# Fitting a nanobody to a papain-like amidase

How does one binder satisfy a surface that is greasy in one place, acidic in another and built mostly from loops? That is the problem posed by this site on a permuted papain-like amidase from Bacteroidales (YaeF/YiiX, C92 family). Its hydrophobic side chains offer surfaces to cover, while its polar groups need new partners wherever a binder displaces their water.

Target sequence: MGFTSRVVLAADRDGAYSHVGILKRIDGKWCVIHAVPGEPDYQGDKDRVKVDAVETFFSRTRAANGAVMRVKKAPEQARRAAERALALARAGVLFDHDYDLTDTAQMYCTELIEFVYKKGGIDLSEGRLSKINIPLFNGDYLLPCDIAQSGKLCLIYKF

Starting nanobody (VHH, 118 residues): QVQLQESGGGLVQAGGSLRLSCAASGTISPSFVMGWYRQAPGKERELVAGITSDGITDYADSVKSRFTISRDNAKNTVYLQMNSLKPEDTAVYYCAAIHRRFLGYGYWGQGTQVTVSS

In silico complex, binder last:
């Protein structure tokens, strides 16, 4: 039995989740596939779906704490979700900045997770959104906590 | 990678005016809300004014009607016109670009001191 992929969350010092990705072993190394802005790998790089070392994902500048979760009773679907995520990273799928378009070809961190699991029949958010009532930022958002609260995930460990 | 640089701070008498400028090193994506924040010693940083790419603005109640935020997209610059300044406006003023959907992500300037004497 091989390792199944897992959902990983980065949290601030107060335990609030701020970022989410998919853990996958790639070429003998533990990596996280995630959609992230502002972290270019080279000059001129765009904001996109990326593959980073797990140590980079959980660096102290991003994550004071973290969590690792797995999908309940669906290891093959979880494995295929991680494969879809890697394919999106290799295709250079851009981070969704929302320029005035409804654009389903770009991904936020949570949207990546939602998308790759949903393609395999696993609805992690279960329609859950968080309402943000901050002037200029109002709206309904799929936040990392809306993924973490999924009844289809179980916590492996928290740190 | 965008860098933000504030200018225009200084010492001014109460009732006076200052205009802060925030120059960006490149084009700021429409996904960012540009804004001015301030922090007085021993206090939390607070939003002063924000502006979206399409020109929607918001202001802290304490500065409403006295301060005006604007942007010049051709110059990649955001301005804060501060009129009728009061001693309680004394703070370091920071320019920021905050991602409207990835709310933990943003760019911050180094800050410019504004001091209002009575």
């Amino acid at each position: 039995m091989g390792f199944t992929s897992r959902v990983v969350l980065a949290a601030d010092r107060d335990g609030a989740y701020s970022h989410v990705g998919i853990l996958k072993r790639i070429d003998g190394k533990w990596c996280v596939i995630h959609a992230v802005p502002g972290e270019p790998d080279y000059q001129g790089d765009k904001d996109r779906v990326k593959v980073d070392a797990v140590e980079t994902f959980f660096s102290r500048t991003r994550a004071a704490n973290g969590a690792v979760m797995r999908v309940k009773k669906a290891p093959e679907q979880a494995r295929r979700a991680a494969e879809r995520a890697l394919a999106l990273a290799r295709a250079g799928v851009l981070f969704d900045h929302d320029y005035d378009l409804t654009d389903t070809a770009q991904m936020y961190c949570t949207e990546l997770i939602e998308f790759v699991y949903k393609k395999g029949g696993i609805d992690l958010s279960e329609g859950r959104l968080s309402k943000i009532n901050i002037p200029l930022f109002n709206g309904d958002y799929l936040l990392p906590c809306d993924i973490a609260q999924s009844g289809k995930l179980c916590l492996i460990y928290k740190f | 990678q965008v860098q933000l640089q504030e200018s225009g701070g200084g010492l001014v008498q109460a009732g006076g005016s200052l205009r802060l400028s925030c120059a960006a090193s490149g084009t700021i994506s429409p996904s960012f809300v540009m804004g001015w924040y301030r922090q007085a010693p021993g206090k939390e940083r607070e939003l002063v004014a924000g502006i979206t790419s399409d020109g929607i603005t918001d202001y802290a109640d304490s500065v409403k009607s006295r301060f005006t935020i604007s942007r010049d997209n051709a110059k990649n610059t955001v301005y804060l016109q501060m009129n009728s300044l009061k001693p309680e406006d004394t703070a370091v003023y920071y320019c920021a670009a905050i991602h409207r959907r990835f709310l933990g992500y943003g760019y911050w300037g180094q800050g410019t001191q504004v001091t209002v004497s009575s």

Every structure and outcome here comes from computational prediction, and none has been checked by experiment. Residues are numbered sequentially along each chain, not by an antibody scheme.

All three of the nanobody's binding loops start in contact: CDR1 with target H97, D98, L136 and F137, CDR2 with target P135 and L136, and CDR3 with a broad area including target P37, Y108, C109 and Y141. Each variant edits the best nanobody so far, called the template, and is compared with it.

## Contacts across the three loops

Q: Binder F32 grazes target H97, and binder D58 rests on target P135 and L136. Following F32Y and D58H, how does binding compare with the template's?

A: It is predicted to be comparable, so neither edit is kept. Binder Y32 hydrogen-bonds to target H97, binder S29 gains a bond to target D98, and H58 covers the same pair as the aspartate. The added bonds may only repay the cost of shedding water.

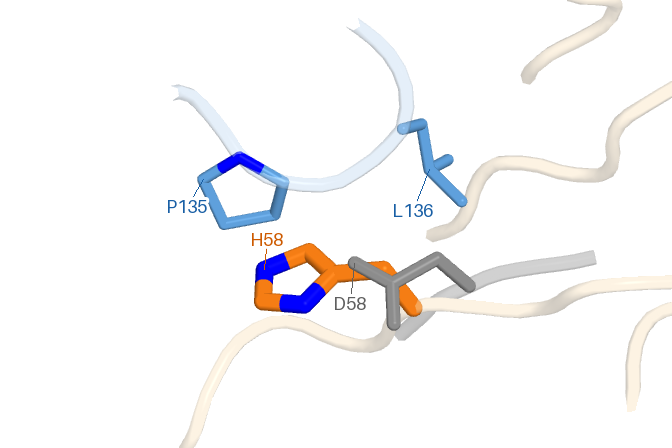
D58H beside target P135 and L136, with the old side chain gray, the new one orange and target residues blue. Each close-up shows one of several predicted models, with close polar atoms joined by dashes; the text follows the consensus of the predictions, so the two can differ.

Q: In CDR3, Y105 lies against target P37 and G38 and hydrogen-bonds to the G38 backbone. Does Y105G weaken or strengthen the association?

A: It weakens the predicted association and is dropped. No reliable pose emerges, but glycine has neither ring nor hydroxyl, so lost contact is a likely cause.

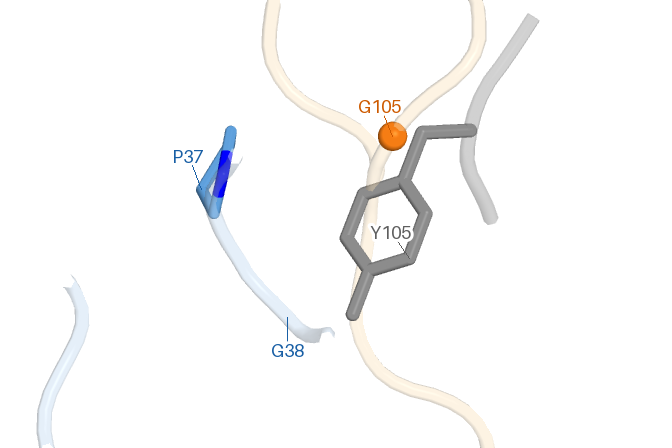
Y105G with target P37 and G38.

Q: In CDR1, S31 touches target H97 and hydrogen-bonds to the backbones of H97 and D98. Does S31D damage binding?

A: It does; predicted binding suffers, and serine stays. The placement of this variant is uncertain. Plausibly, the new negative charge is unwelcome beside target D98.

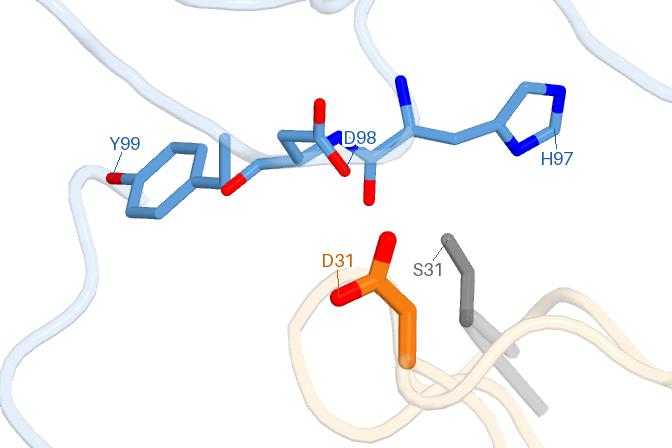
S31D with target H97, D98 and Y99.

Q: Also in CDR1, V33 nestles against target L136 and F137. Would V33W make a stronger or weaker binder?

A: Weaker, by prediction, so valine stays. The complex cannot be modelled with confidence, though tryptophan may simply be too large for the space valine occupies.

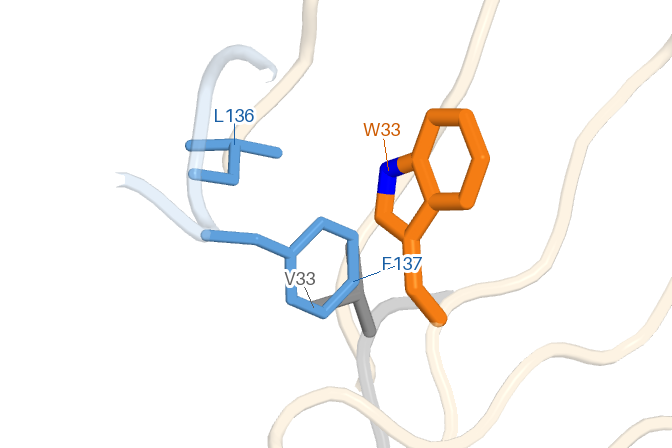
V33W with target L136 and F137.

## CDR3, from target Y141 to P37

Q: Binder R101 forms salt bridges with target D96 and E111, hydrogen-bonds to target Y108, and leans on that residue and target Y141. After R101H, how does binding compare?

A: The variant is predicted to bind better and becomes the template. H101 sits against target D98, Y99 and Y141, hydrogen-bonds to Y141, and uses its backbone to bond to Y108. The salt bridges disappear, as does the contact between binder F102 and target F95. A compact polar ring may suit this tyrosine-lined spot better than a long, flexible cation.

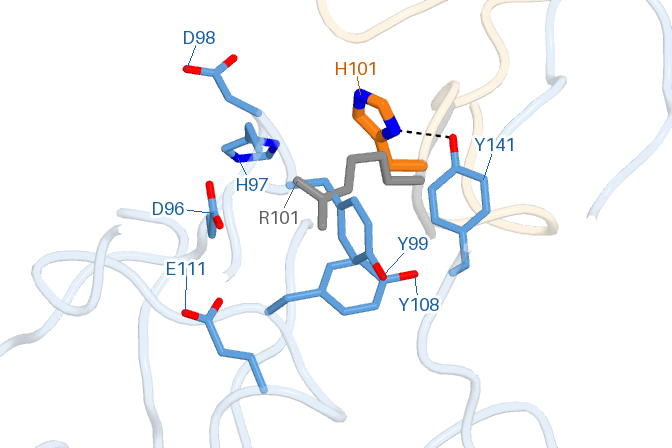
R101H among target D96, H97, D98, Y99, Y108, E111 and Y141.

Q: Binder Y105 still covers target P37 and G38 and bonds to the G38 backbone. Does Y105H weaken or strengthen the association?

A: It weakens it in the model, and tyrosine stays. H105 reaches only target P37. Binder R100 and F102 pick up contacts with target F137 and F95 respectively, but these apparently cannot offset the smaller ring's shorter reach.

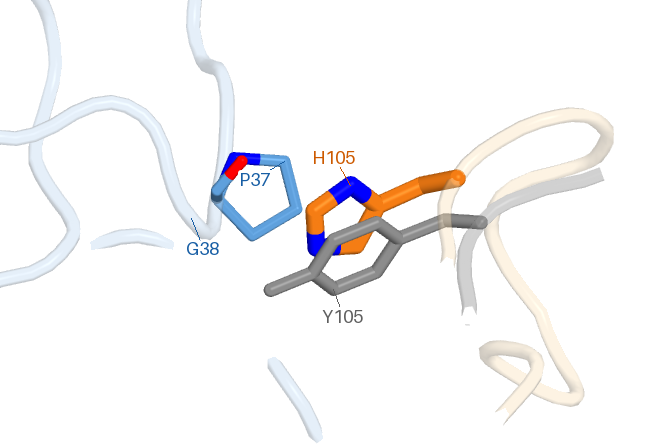
Y105H with target P37 and G38.

## CDR1 and CDR2, around target H97 and L136

Q: Binder S31 now touches target H97 and bonds to its backbone, while D58 in CDR2 rests on target P135 and L136. Do S31Y and D58Y together damage binding?

A: They don't; predicted binding improves, and both join the template. Y31 lies against target H97 and D98 and hydrogen-bonds to D98, while Y58 covers target P135 and L136. Binder Y105 loses its bond to the target G38 backbone. The rings probably offer broader surfaces for packing, but neither edit can be credited alone.

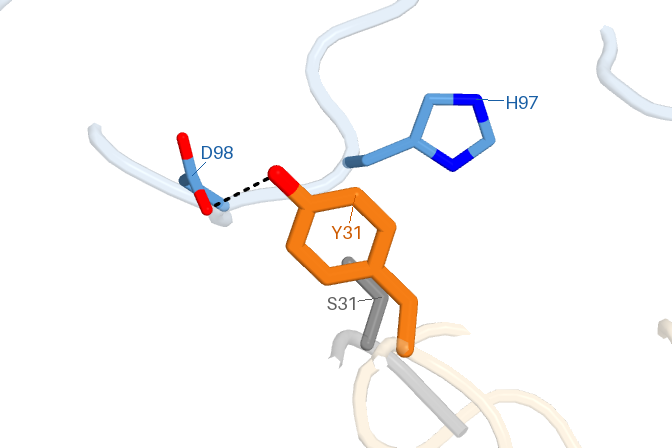
S31Y with target H97 and D98.

Q: Binder Y58 sits on target P135 and L136. Would Y58F, which removes only the hydroxyl, make a stronger or weaker binder?

A: Much weaker, the prediction says, and tyrosine stays. There is no trustworthy pose, and the template's contacts don't explain the drop, since Y58 shows no hydrogen bond to the target. Aspartate, histidine and tyrosine all carry polar groups, so this position may need one, perhaps to face water.

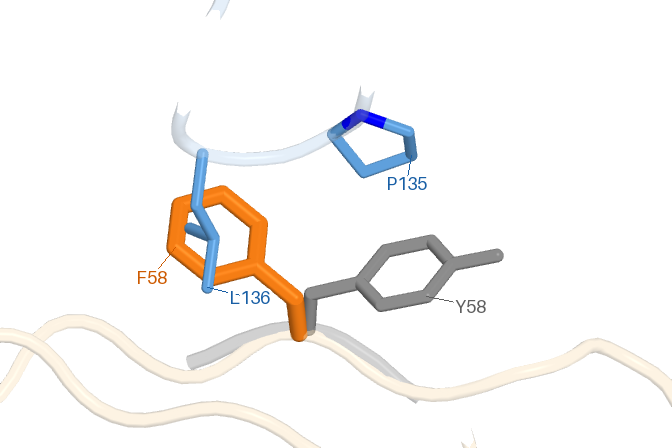
Y58F laid onto the template's pose, with target P135 and L136.

Q: In CDR2, G50 only brushes target L136. Following G50L, how does binding compare?

A: Computed binding is far worse, and the edit is dropped. L50 does contact target L136, but binder V33 loses its hold on that residue. CDR3 also changes: H99 gains target P37, L103 gains target I132, and Y105 leaves target G38 and bonds to the P37 backbone. The added bulk seems to disturb the fit well beyond CDR2.

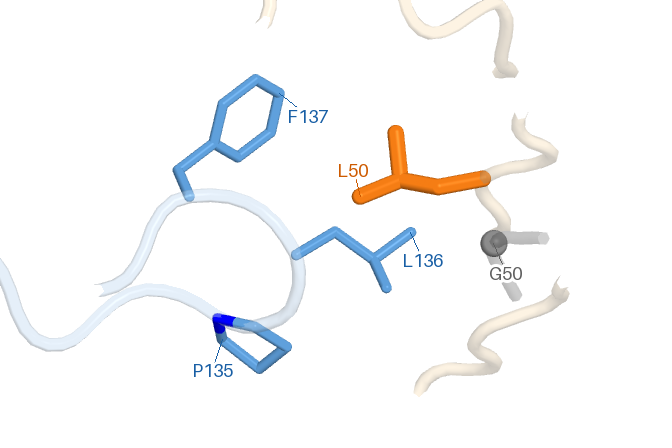
G50L with target P135, L136 and F137.

Q: Binder V33 contacts target L136 and F137 in the template. Does V33Y weaken or strengthen the association?

A: It greatly weakens the predicted association, so valine stays. No dependable pose is found. Together with the tryptophan result, this suggests there is too little room for a large aromatic ring.

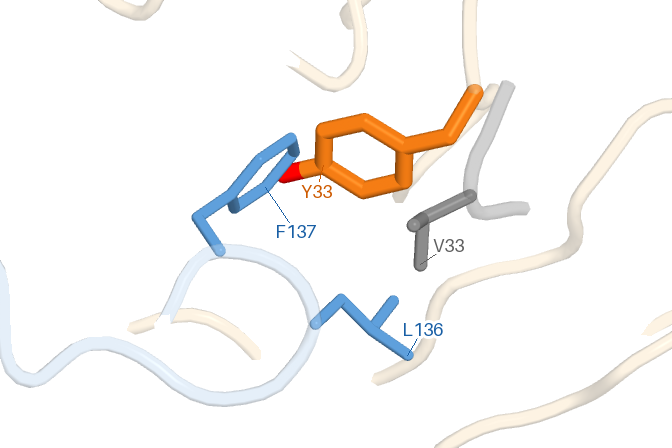
V33Y with target L136 and F137.

Q: In CDR2, T57 makes only glancing contact with target L136. Does T57G damage binding?

A: It doesn't; predicted binding holds steady, and the template is unchanged. G57 has no consistent contact with the target, and the threonine side chain probably contributes little.

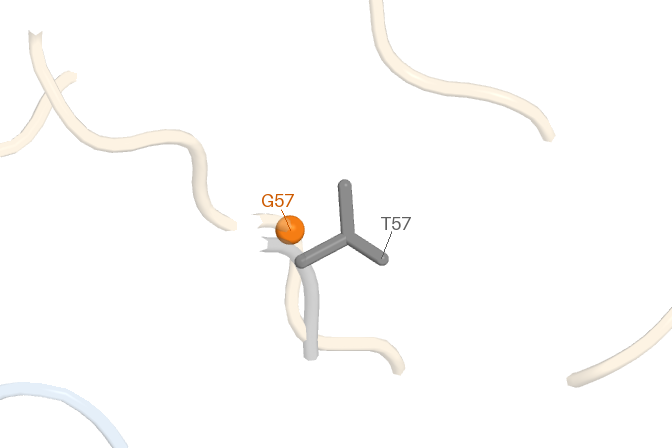
T57G, with no target residue near enough to be drawn.

## The margins, near target S18 and L136

Q: In CDR3, G104 has no lasting contact with the target. Would G104N make a stronger or weaker binder?

A: Stronger, as modelled, and the edit is carried forward. N104 settles against target S18 and hydrogen-bonds to its backbone. The short amide appears to reach a partner that glycine cannot, and it may also make the loop less floppy.

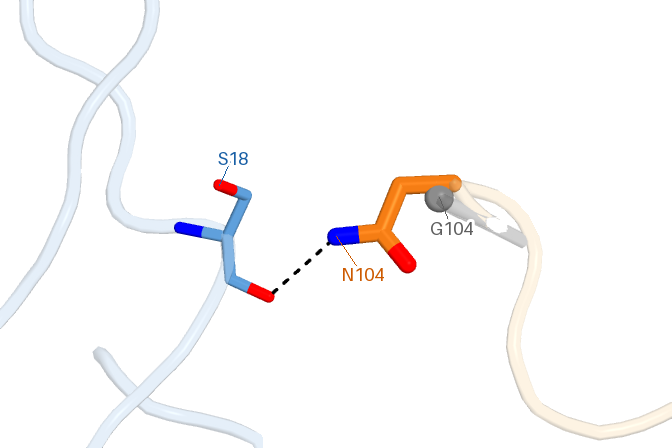
G104N with target S18.

Q: In CDR2, I56 skims target L136. After I56V, how does binding compare?

A: It is expected to be about the same, and isoleucine stays. V56 touches target L136 just as lightly, so trimming one carbon from this marginal contact likely matters little.

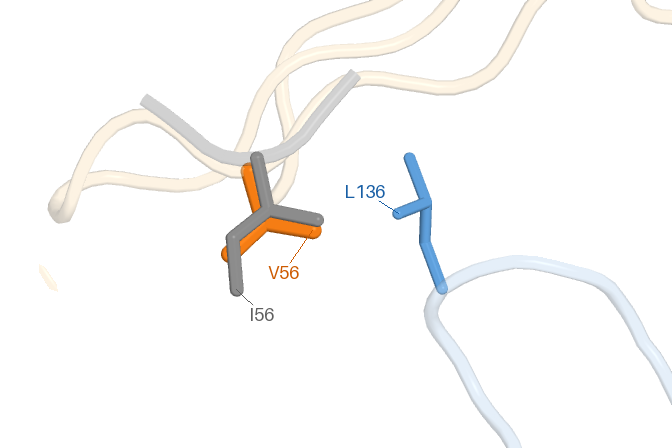
I56V with target L136.

## The aromatic contacts and the target's P135 loop

Q: Binder Y31 now contacts only target H97, while F102 in CDR3 sits among target P37, F95, Y108 and C109. Do Y31L and F102Y together weaken or strengthen the association?

A: They weaken it in the prediction, and neither is kept. L31 still touches target H97. Y102 retains target P37, F95 and Y108 and gains a hydrogen bond to H19, but loses C109. The hydroxyl may nudge the ring out of place, or leucine may cover the histidine less well; this pairing cannot separate the two.

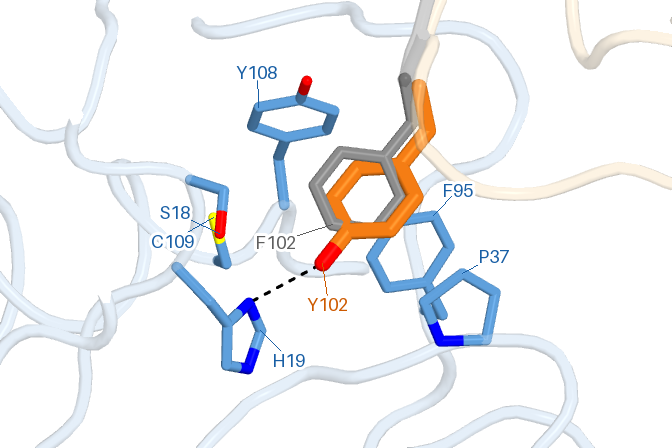
F102Y among target S18, H19, P37, F95, Y108 and C109.

Q: Binder Y58 covers target P135 and L136, and binder N104 touches target S18 and bonds to its backbone. Do Y58I and N104M together damage binding?

A: They do; predicted binding suffers badly, and both are dropped. The pose is too uncertain to show new contacts. Each edit replaces a side chain capable of hydrogen bonding with a nonpolar one, and either or both could be responsible.

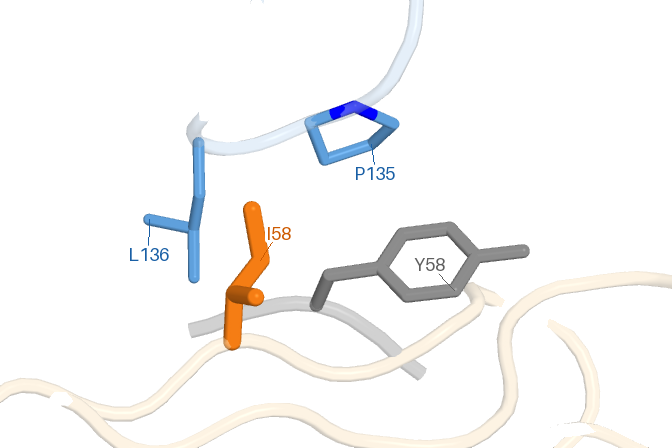
Y58I with target P135 and L136.

Q: Binder G50 lies just within reach of target L136. Would G50D make a stronger or weaker binder?

A: Far weaker, by prediction, so glycine stays. No convincing pose results. A charge beside a hydrophobic loop is probably costly, but since leucine also fares badly, lack of space is the simpler inference.

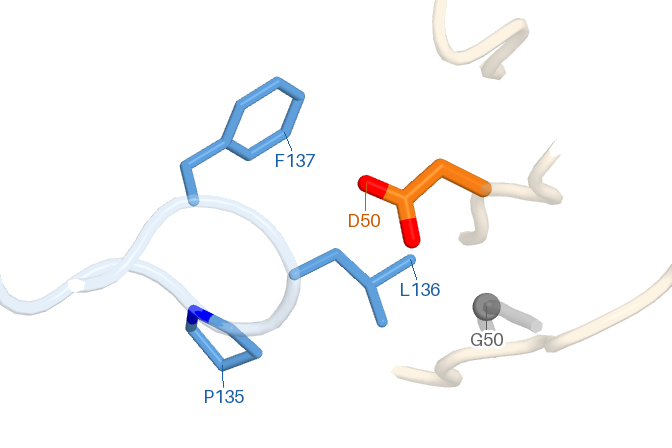
G50D with target P135, L136 and F137.

Q: Binder Y105 rests on target P37 and G38, now without a hydrogen bond. Following Y105I, how does binding compare?

A: Modelled binding is far worse, and tyrosine stays. I105 touches only target P37. Binder H101 loses its backbone bond to target Y108, and binder F102 loses target P37 and C109. A new salt bridge from binder R100 to target D98 and a contact from binder L103 to target I134 don't compensate. Tyrosine may brace the whole of CDR3.

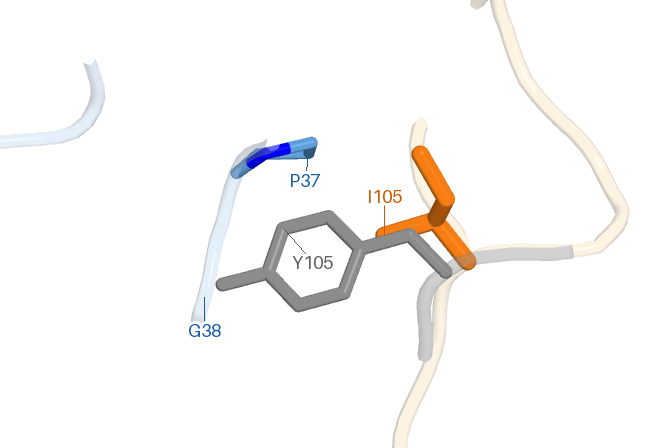
Y105I with target P37 and G38.

## The whole interface

The best design carries S31Y, D58Y, R101H and G104N. It is predicted to bind far better than the starting nanobody, and its interface is modelled with confidence.

Final sequence: QVQLQESGGGLVQAGGSLRLSCAASGTISPYFVMGWYRQAPGKERELVAGITSDGITYYADSVKSRFTISRDNAKNTVYLQMNSLKPEDTAVYYCAAIHRHFLNYGYWGQGTQVTVSS

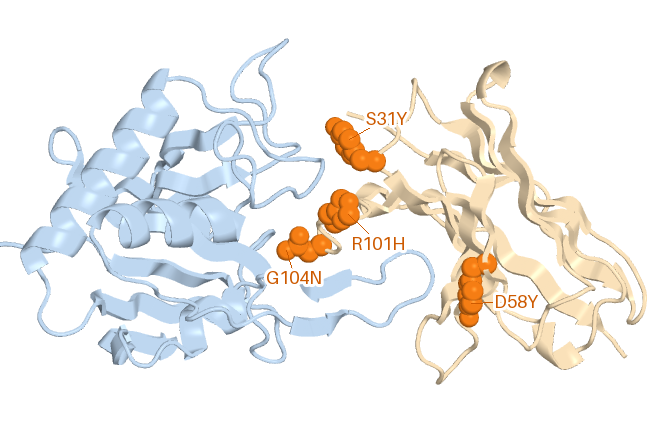
The final complex, with the target pale blue, the binder pale orange and side chains that differ from the start as orange spheres.

The predictions favor a CDR3 that combines rings with well-placed polar groups. That means histidine at 101 against target D98, Y99 and Y141, asparagine at 104 for the target S18 backbone, and tyrosine at 105 across target P37 and G38. Phenylalanine at 102 fills the space by target F95 and C109, although its only replacement comes paired with another edit.

In the other loops, they favor the pair of tyrosines at 31 and 58, against target H97 and target P135 and L136 respectively. Near target L136 they favor staying small, with valine at 33 and glycine at 50. Binder positions 56 and 57 tolerate the trims tried, without gain.

The predictions argue against large aromatics at binder position 33, added bulk or charge at 50, aspartate at 31, a wholly nonpolar side chain at 58, and smaller replacements for the tyrosine at 105. Extra hydrogen bonds and salt bridges are no guarantee of a better prediction here, so judge each new contact alongside the ones it displaces.